Researcher: The target is an Lrp/AsnC ligand binding domain-containing protein from an unclassified Mesorhizobium.

Target sequence: MRAVFVQLQCVPGKTYEVANALYEREVVSELYSTSGEYDLLMKIYLEDEVDIGKFINENIANVPGIVRSLTTLTFTAF

Starting nanobody, numbered sequentially along the chain: QVQLVETGGGLVQPGGSLKLSCAASGSISDLALMGWYRQAPGKQRELVATMFSDGGTYSEDSVKGRFTISRDNAKNTVYLQMNSLKPEDTAVYYCNAKENGRPGAKYWGQGTQVTVSS

This is the structural model for those sequences.
């Protein structure tokens, strides 16, 4: 398994709706409200053989209320 | 190791009110959310309302304006105030919690029955 971090910008006023939808999809390990250009920071774990781009597009990016996302891949957990 | 205990269910007439409580105990400092689900006979369990650790809330459209989630941080307890109850609200109501930093860690209470009937 590897950790992937996703930052999400939400439609104004929809951040909690988006957060709830992510939890309902049972993909979230950690989810934080953040300041700046993005509204949420999410940590997920994926099996090494999973196509990350396909997973994000099929399970995350299709949640209503997301304006844009930024995915950060990880290589090593210290 | 989070334990959730629901109370406050019962029998009530249509238009009535109930207040459910869910007390959390154990290793609760890392909870990301607490909330309420319900399951009517022959139906899938559905989300009712969520309280996030920052105080934000979400409620499903079917209960908006009638149900209010709130919390008492000193007691580690979330509440569901249910007003204008309808027969369609009859279900077992479950408290749920999810932990930050533990993938897939979910906790459920045993449920409390709410029955709305004449």

Modeller: Every structure and binding outcome here is a computer prediction, not a measurement.

Researcher: How does changing the binder's arginine 102 to tyrosine and alanine 105 to serine affect binding?

Modeller: Predicted binding stays about the same. Neither original CDR3 residue holds steady contact with the target, so there may be little to lose, though the variant's placement is uncertain. The starting design remains the current lead.

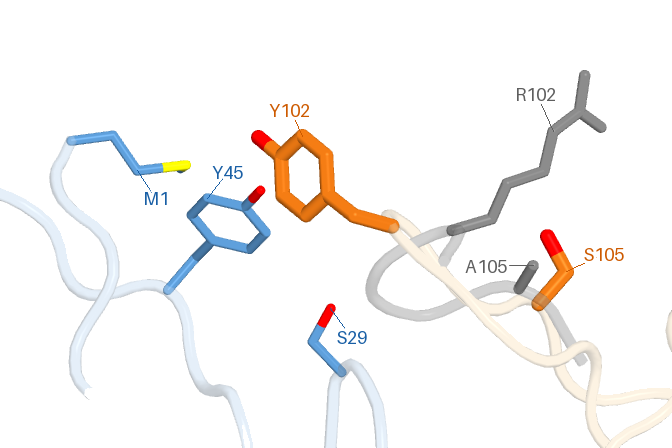
Arginine 102 to tyrosine and alanine 105 to serine, with old side chains gray, new ones orange, and target Met1, Ser29 and Tyr45 blue. Only one of the repeated predictions is pictured each time, with dashes for its possible hydrogen bonds; the text goes by what most predictions agree on, which may be fewer bonds.

Researcher: Does the nanobody bind better with arginine 102 to tyrosine alone?

Modeller: No, it is predicted to bind about the same. Arg102 has no lasting contact, and with no reliable pose for this design, I cannot say whether the tyrosine finds one. The change is not kept.

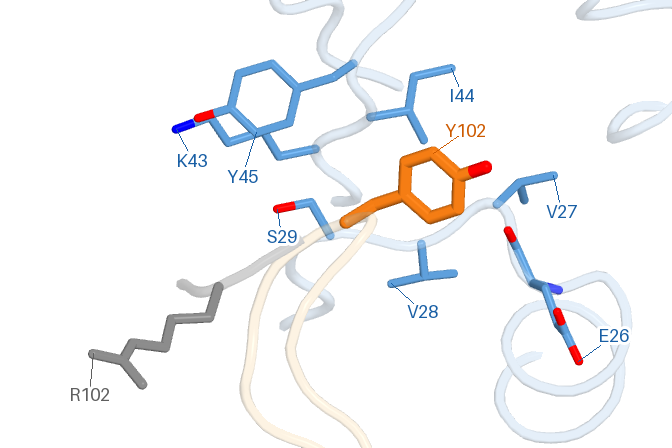
Arginine 102 to tyrosine, overlaid on the earlier pose near target Glu26, Val28, Ser29 and Tyr45.

Researcher: Does tyrosine 58 to histidine hurt or help?

Modeller: Neither, by prediction, so the lead stands. Tyr58 in CDR2 rests against Glu17 and Asn20 on a target helix. Histidine's flat ring might do a similar job, but its contacts are unresolved.

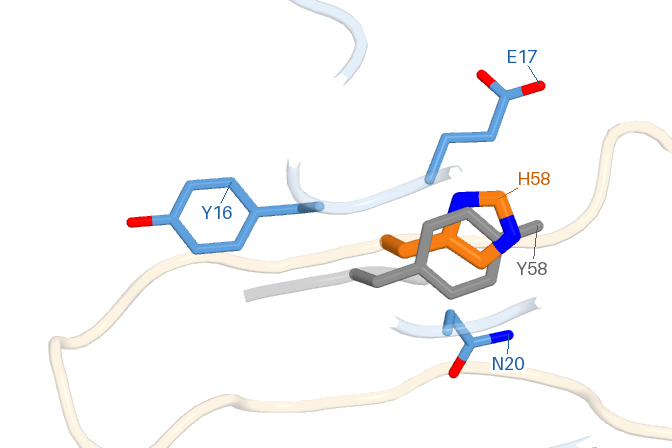
Tyrosine 58 to histidine, beside target Tyr16, Glu17 and Asn20.

Researcher: Would a design with aspartate 54 to leucine outcompete the current lead?

Modeller: No, it would be expected to lose. Asp54 in CDR2 lies against the target's Tyr16 and hydrogen bonds to it. The variant has no dependable pose, but leucine's side chain cannot form that bond, which may be the cost.

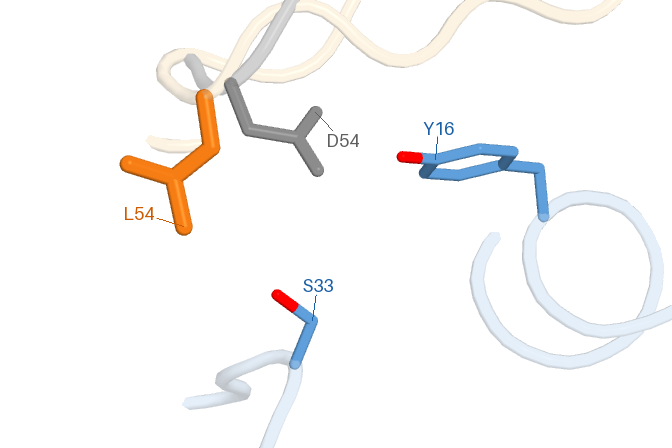
Aspartate 54 to leucine, beside target Tyr16 and Ser33.

Researcher: What does phenylalanine 52 to leucine do to binding?

Modeller: It erodes predicted binding. Phe52 in CDR2 sits against the target's Tyr16, Ala19, Asn20 and Tyr23, along one helix face. Leucine is hydrophobic too, but probably covers that face less well than a broad ring. Its own position is unclear.

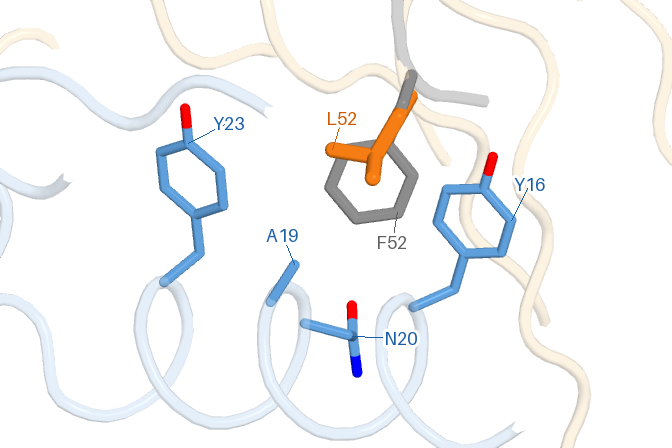
Phenylalanine 52 to leucine, with target Tyr16, Ala19, Asn20 and Tyr23.

Researcher: Is binding better with leucine 33 to methionine and tyrosine 58 to arginine?

Modeller: No, it is computed to be worse. Leu33 in CDR1 leans on the target's Tyr23, while Tyr58 covers target Glu17 and Asn20. Flexible replacements may fit these spots less snugly, but the design cannot be placed reliably, and I cannot separate the changes.

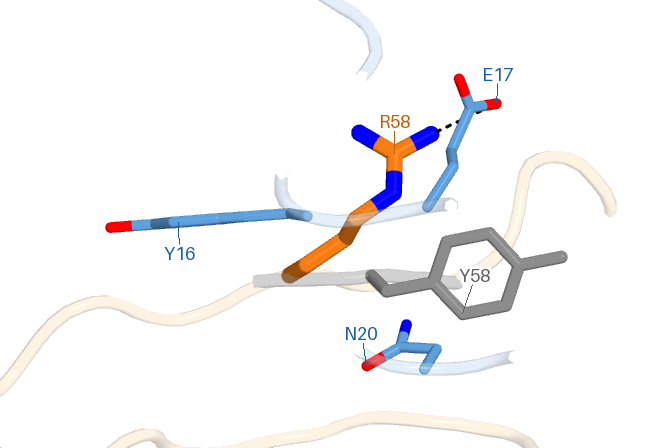
Tyrosine 58 to arginine, near target Tyr16, Glu17 and Asn20.

Researcher: Do glycine 56 to glutamate and asparagine 100 to methionine help or hurt?

Modeller: They hurt, in the prediction. Gly56 in CDR2 grazes the target's Tyr16, and Asn100 in CDR3 brushes target Tyr23 and the stretch from Ser29 to Tyr32. Either larger residue could crowd its neighbours, though no trustworthy pose shows this.

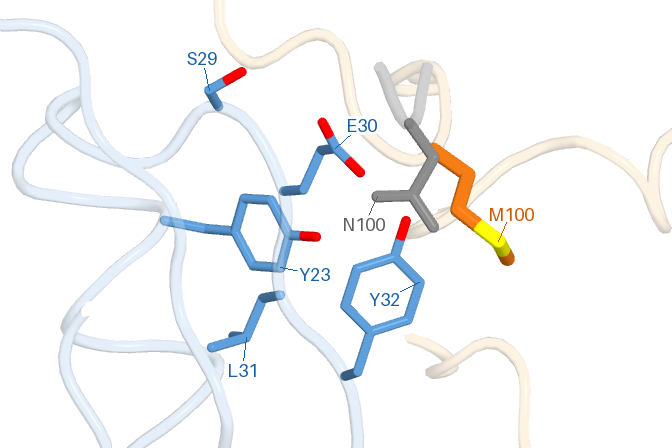
Asparagine 100 to methionine, overlaid on the earlier pose with target Tyr23 and Ser29 to Tyr32.

Researcher: Would glycine 56 to leucine beat the current lead?

Modeller: No, it is predicted to fall behind. The new geometry is uncertain, but this glycine, only just in reach of target Tyr16, may leave little room for a side chain or allow a backbone turn that other residues resist.

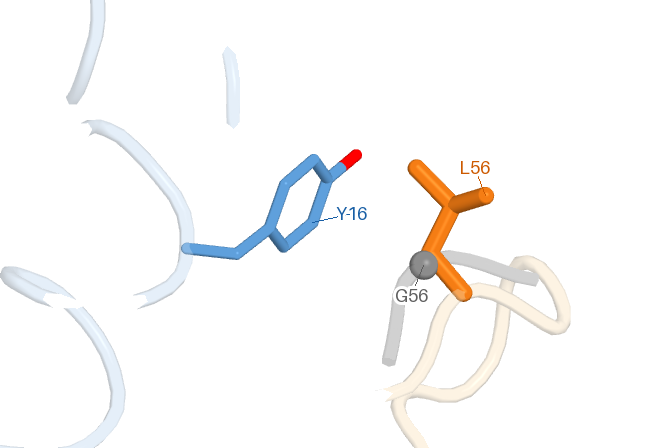
Glycine 56 to leucine, near target Tyr16.

Researcher: How do phenylalanine 52 to glutamine and asparagine 100 to aspartate change binding?

Modeller: They weaken modelled binding, and no clear pose emerges. Glutamine removes the ring lying between target Tyr16 and Tyr23, while aspartate turns a light contact near target Glu30 into a possible charge repulsion. Either could contribute.

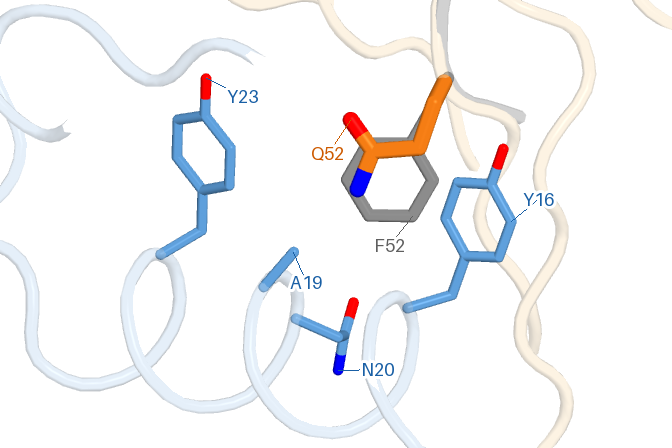
Phenylalanine 52 to glutamine, overlaid on the earlier pose with target Tyr16, Ala19, Asn20 and Tyr23.

Researcher: Does it bind better with aspartate 54 to valine and proline 103 to tyrosine?

Modeller: No, the prediction is worse. Valine, like leucine, cannot make Asp54's hydrogen bond to target Tyr16. Pro103 has no steady contact but may shape CDR3, so with the new arrangement unresolved, neither change takes sole blame.

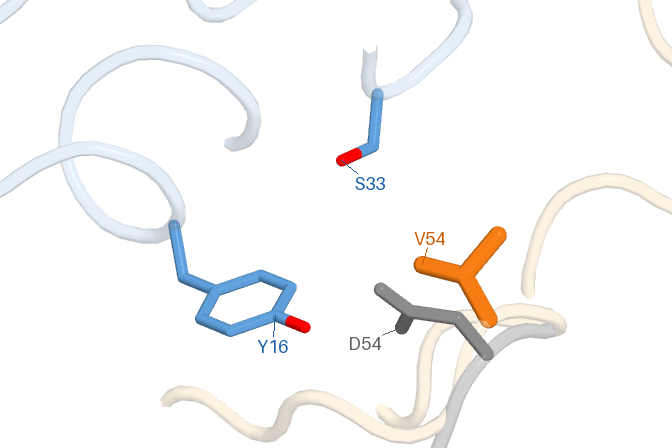
Aspartate 54 to valine, overlaid on the earlier pose near target Tyr16 and Ser33.

Researcher: Do glycine 56 to proline and glycine 101 to valine hurt or help?

Modeller: They are predicted to hurt. Gly56 skims target Tyr16, and Gly101 in CDR3 skims target Ser29 and Glu30. Both replacements restrict the backbone, which might distort the loops, although the variant's docking is too doubtful to tell.

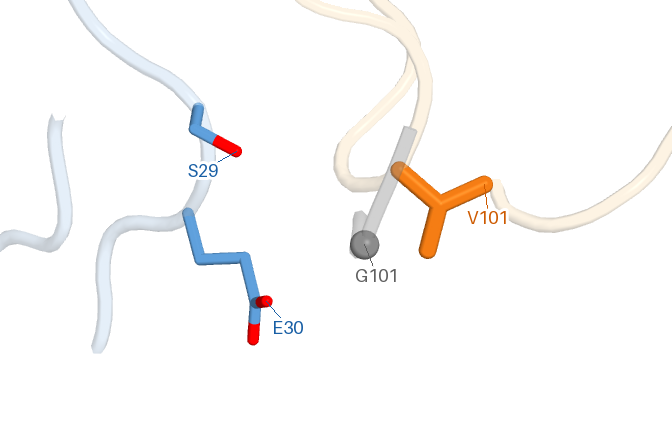
Glycine 101 to valine, near target Ser29 and Glu30.

Researcher: Would arginine 102 to tyrosine with glycine 104 to leucine outcompete the current lead?

Modeller: Yes, by a wide predicted margin, and this design becomes the lead. Neither CDR3 position had a steady contact. Now Tyr102 lies against target Met1 and Tyr45, Leu104 presses on target Tyr23, and the binder's Asn100 settles against target Ser29.

Burying these hydrophobic surfaces plausibly gives CDR3 a firm hold. Tyr102 alone made no clear difference, so Leu104 seems necessary for the gain, but whether it would suffice alone is untested.

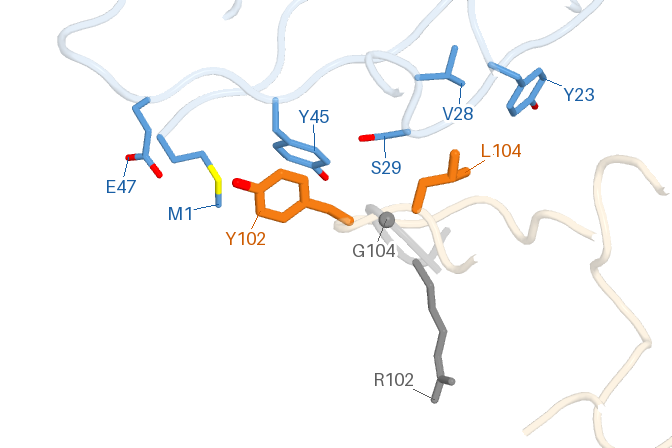
Arginine 102 to tyrosine and glycine 104 to leucine, with the old binder overlaid on the new pose near target Met1, Tyr23, Ser29 and Tyr45.

Researcher: What do glycine 56 to serine and threonine 57 to serine do to that lead?

Modeller: They sharply reduce predicted binding and leave no convincing pose. Both original CDR2 residues only brush target Tyr16, so direct contacts do not explain it. Loop shape may matter, since every design replacing Gly56 so far fares worse, though Thr57 could also contribute.

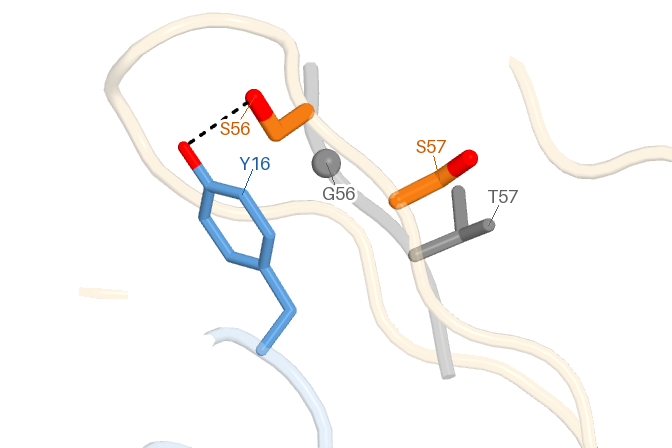
Glycine 56 to serine and threonine 57 to serine, near target Tyr16.

Researcher: Is binding better with alanine 32 to isoleucine and tyrosine 58 to arginine?

Modeller: No, it is expected to be far worse. Ala32 in CDR1 sits against target Tyr23, where isoleucine may be too bulky, and arginine removes the ring over target Glu17 and Asn20. The pose is unreliable and the two effects are inseparable.

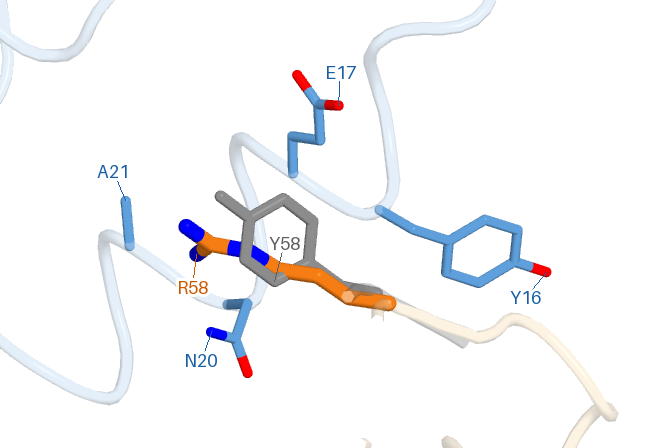
Tyrosine 58 to arginine, with target Tyr16, Glu17, Asn20 and Ala21.

Researcher: Does glutamate 99 to arginine hurt or help?

Modeller: It helps predicted binding and joins Tyr102 and Leu104 in the current lead. The contacts do not explain why: neither residue at this CDR3 position steadily touches the target, and the binder's Ala32 loses its contact with target Tyr23. A positive charge might suit this glutamate-rich surface from a distance, but that is conjecture.

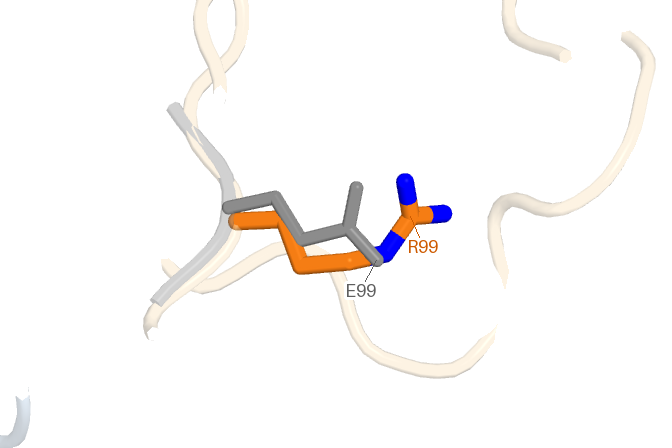
Glutamate 99 to arginine, with no target residue close enough to draw.

Researcher: Would tyrosine 58 to leucine outcompete this lead?

Modeller: No, it is predicted to lose heavily. Leu58 still meets target Glu17 and Asn20, but the binder's Thr50 loses its hydrogen bond to Asn20. Binder Tyr37 also stops resting against target Glu24, and binder Lys98 loses its salt bridge to that glutamate. A ring at 58 may keep the whole interface seated, which would fit histidine being tolerated earlier.

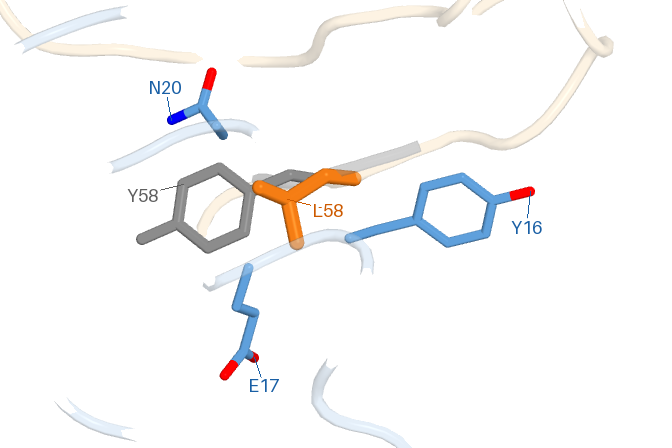
Tyrosine 58 to leucine, beside target Tyr16, Glu17 and Asn20.

Researcher: How do tyrosine 58 to lysine and asparagine 100 to lysine affect binding?

Modeller: Computed binding drops steeply, with no credible pose. In the lead, Asn100 hydrogen bonds to target Tyr23 and nestles against target Ser29 and Glu30. Lysine may be too long there, and the ring at 58 is gone too. Nearby target glutamates apparently do not guarantee that positive charges help.

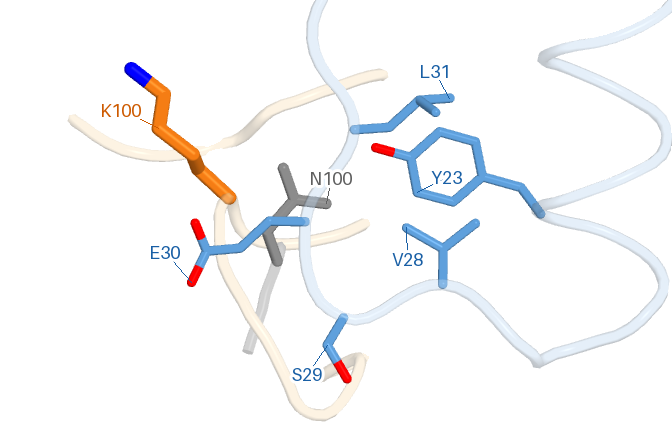
Asparagine 100 to lysine, overlaid on the earlier pose with target Tyr23 and Val28 to Leu31.

Researcher: Does it bind better with phenylalanine 52 to asparagine and asparagine 100 to arginine?

Modeller: No, far worse by prediction. The design gives up Phe52's broad contact with the target helix and Asn100's compact fit by target Tyr23, Ser29 and Glu30. Either loss could matter, and where the replacements sit is uncertain.

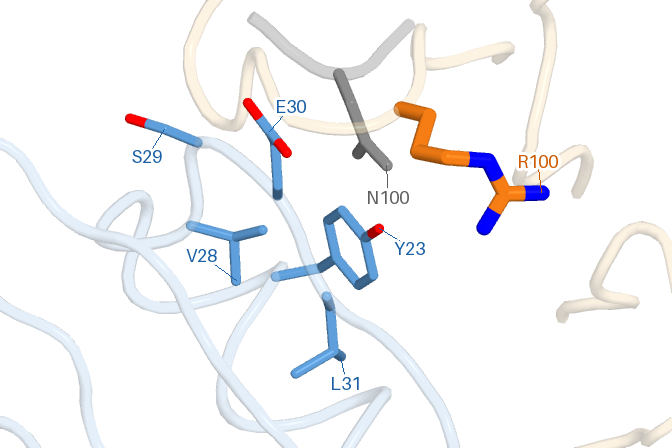
Asparagine 100 to arginine, overlaid on the earlier pose near target Tyr23, Ser29 and Glu30.

Researcher: Does phenylalanine 52 to tyrosine help or hurt?

Modeller: It hurts modelled binding, so it is not kept. The ring still meets target Tyr16, Ala19 and Tyr23, but trades packing against target Asn20 for a hydrogen bond to its backbone. Binder Gly101 picks up a backbone hydrogen bond to target Ser29, while binder Thr50 loses its bond to Asn20 and binder Asn100 comes away from Ser29. The added hydroxyl seems to disturb a close fit.

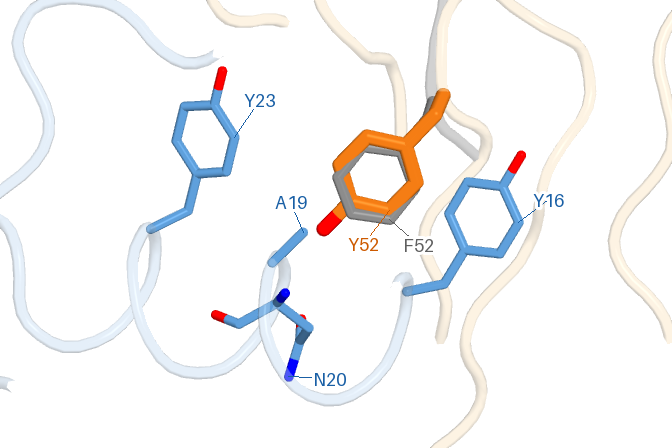
Phenylalanine 52 to tyrosine, with target Tyr16, Ala19, Asn20 and Tyr23.

Researcher: Which design is best overall?

Modeller: The one combining glutamate 99 to arginine, arginine 102 to tyrosine and glycine 104 to leucine. It is predicted to bind far better than the start, with a confidently modelled interface.

Final sequence: QVQLVETGGGLVQPGGSLKLSCAASGSISDLALMGWYRQAPGKQRELVATMFSDGGTYSEDSVKGRFTISRDNAKNTVYLQMNSLKPEDTAVYYCNAKRNGYPLAKYWGQGTQVTVSS

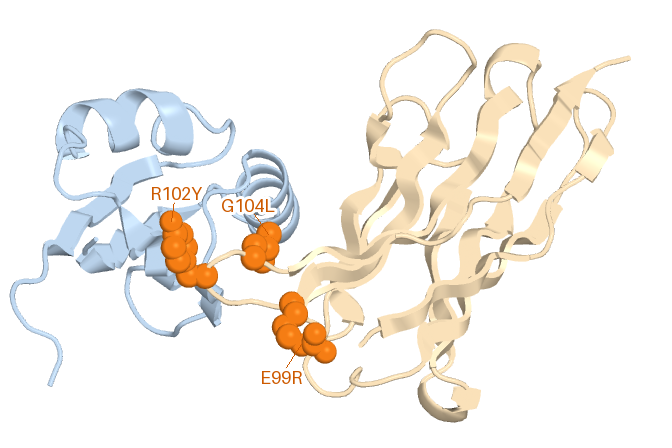
The whole final complex, with the target pale blue, the binder pale orange and side chains that differ from the start as orange spheres.

Researcher: What does this target want from a binder?

Modeller: The predictions favor close coverage of the target helix from Tyr16 to Glu24. On the binder, that means phenylalanine at 52, a flat ring at 58, and hydrogen bonds from Asp54 to target Tyr16 and from Thr50 to target Asn20. Target Tyr23 is a hub for the binder's Leu33, Phe52, Lys98, Asn100 and Leu104.

In CDR3 they favor Tyr102 against target Met1 and Tyr45, paired with hydrophobic Leu104, plus compact Asn100 and Gly101 beside target Ser29, and arginine over glutamate at 99. Binder Lys98 and Lys106 form salt bridges to target Glu24 and Glu26 respectively, and framework Tyr37 and Leu47 also meet Glu24, though none of these four is varied.

The predictions argue against replacing Phe52, even with tyrosine, putting aliphatic residues at 54 or non-aromatic ones at 58, and giving up Gly56. Long side chains at 100 also look unfavorable, although they appear only alongside other changes.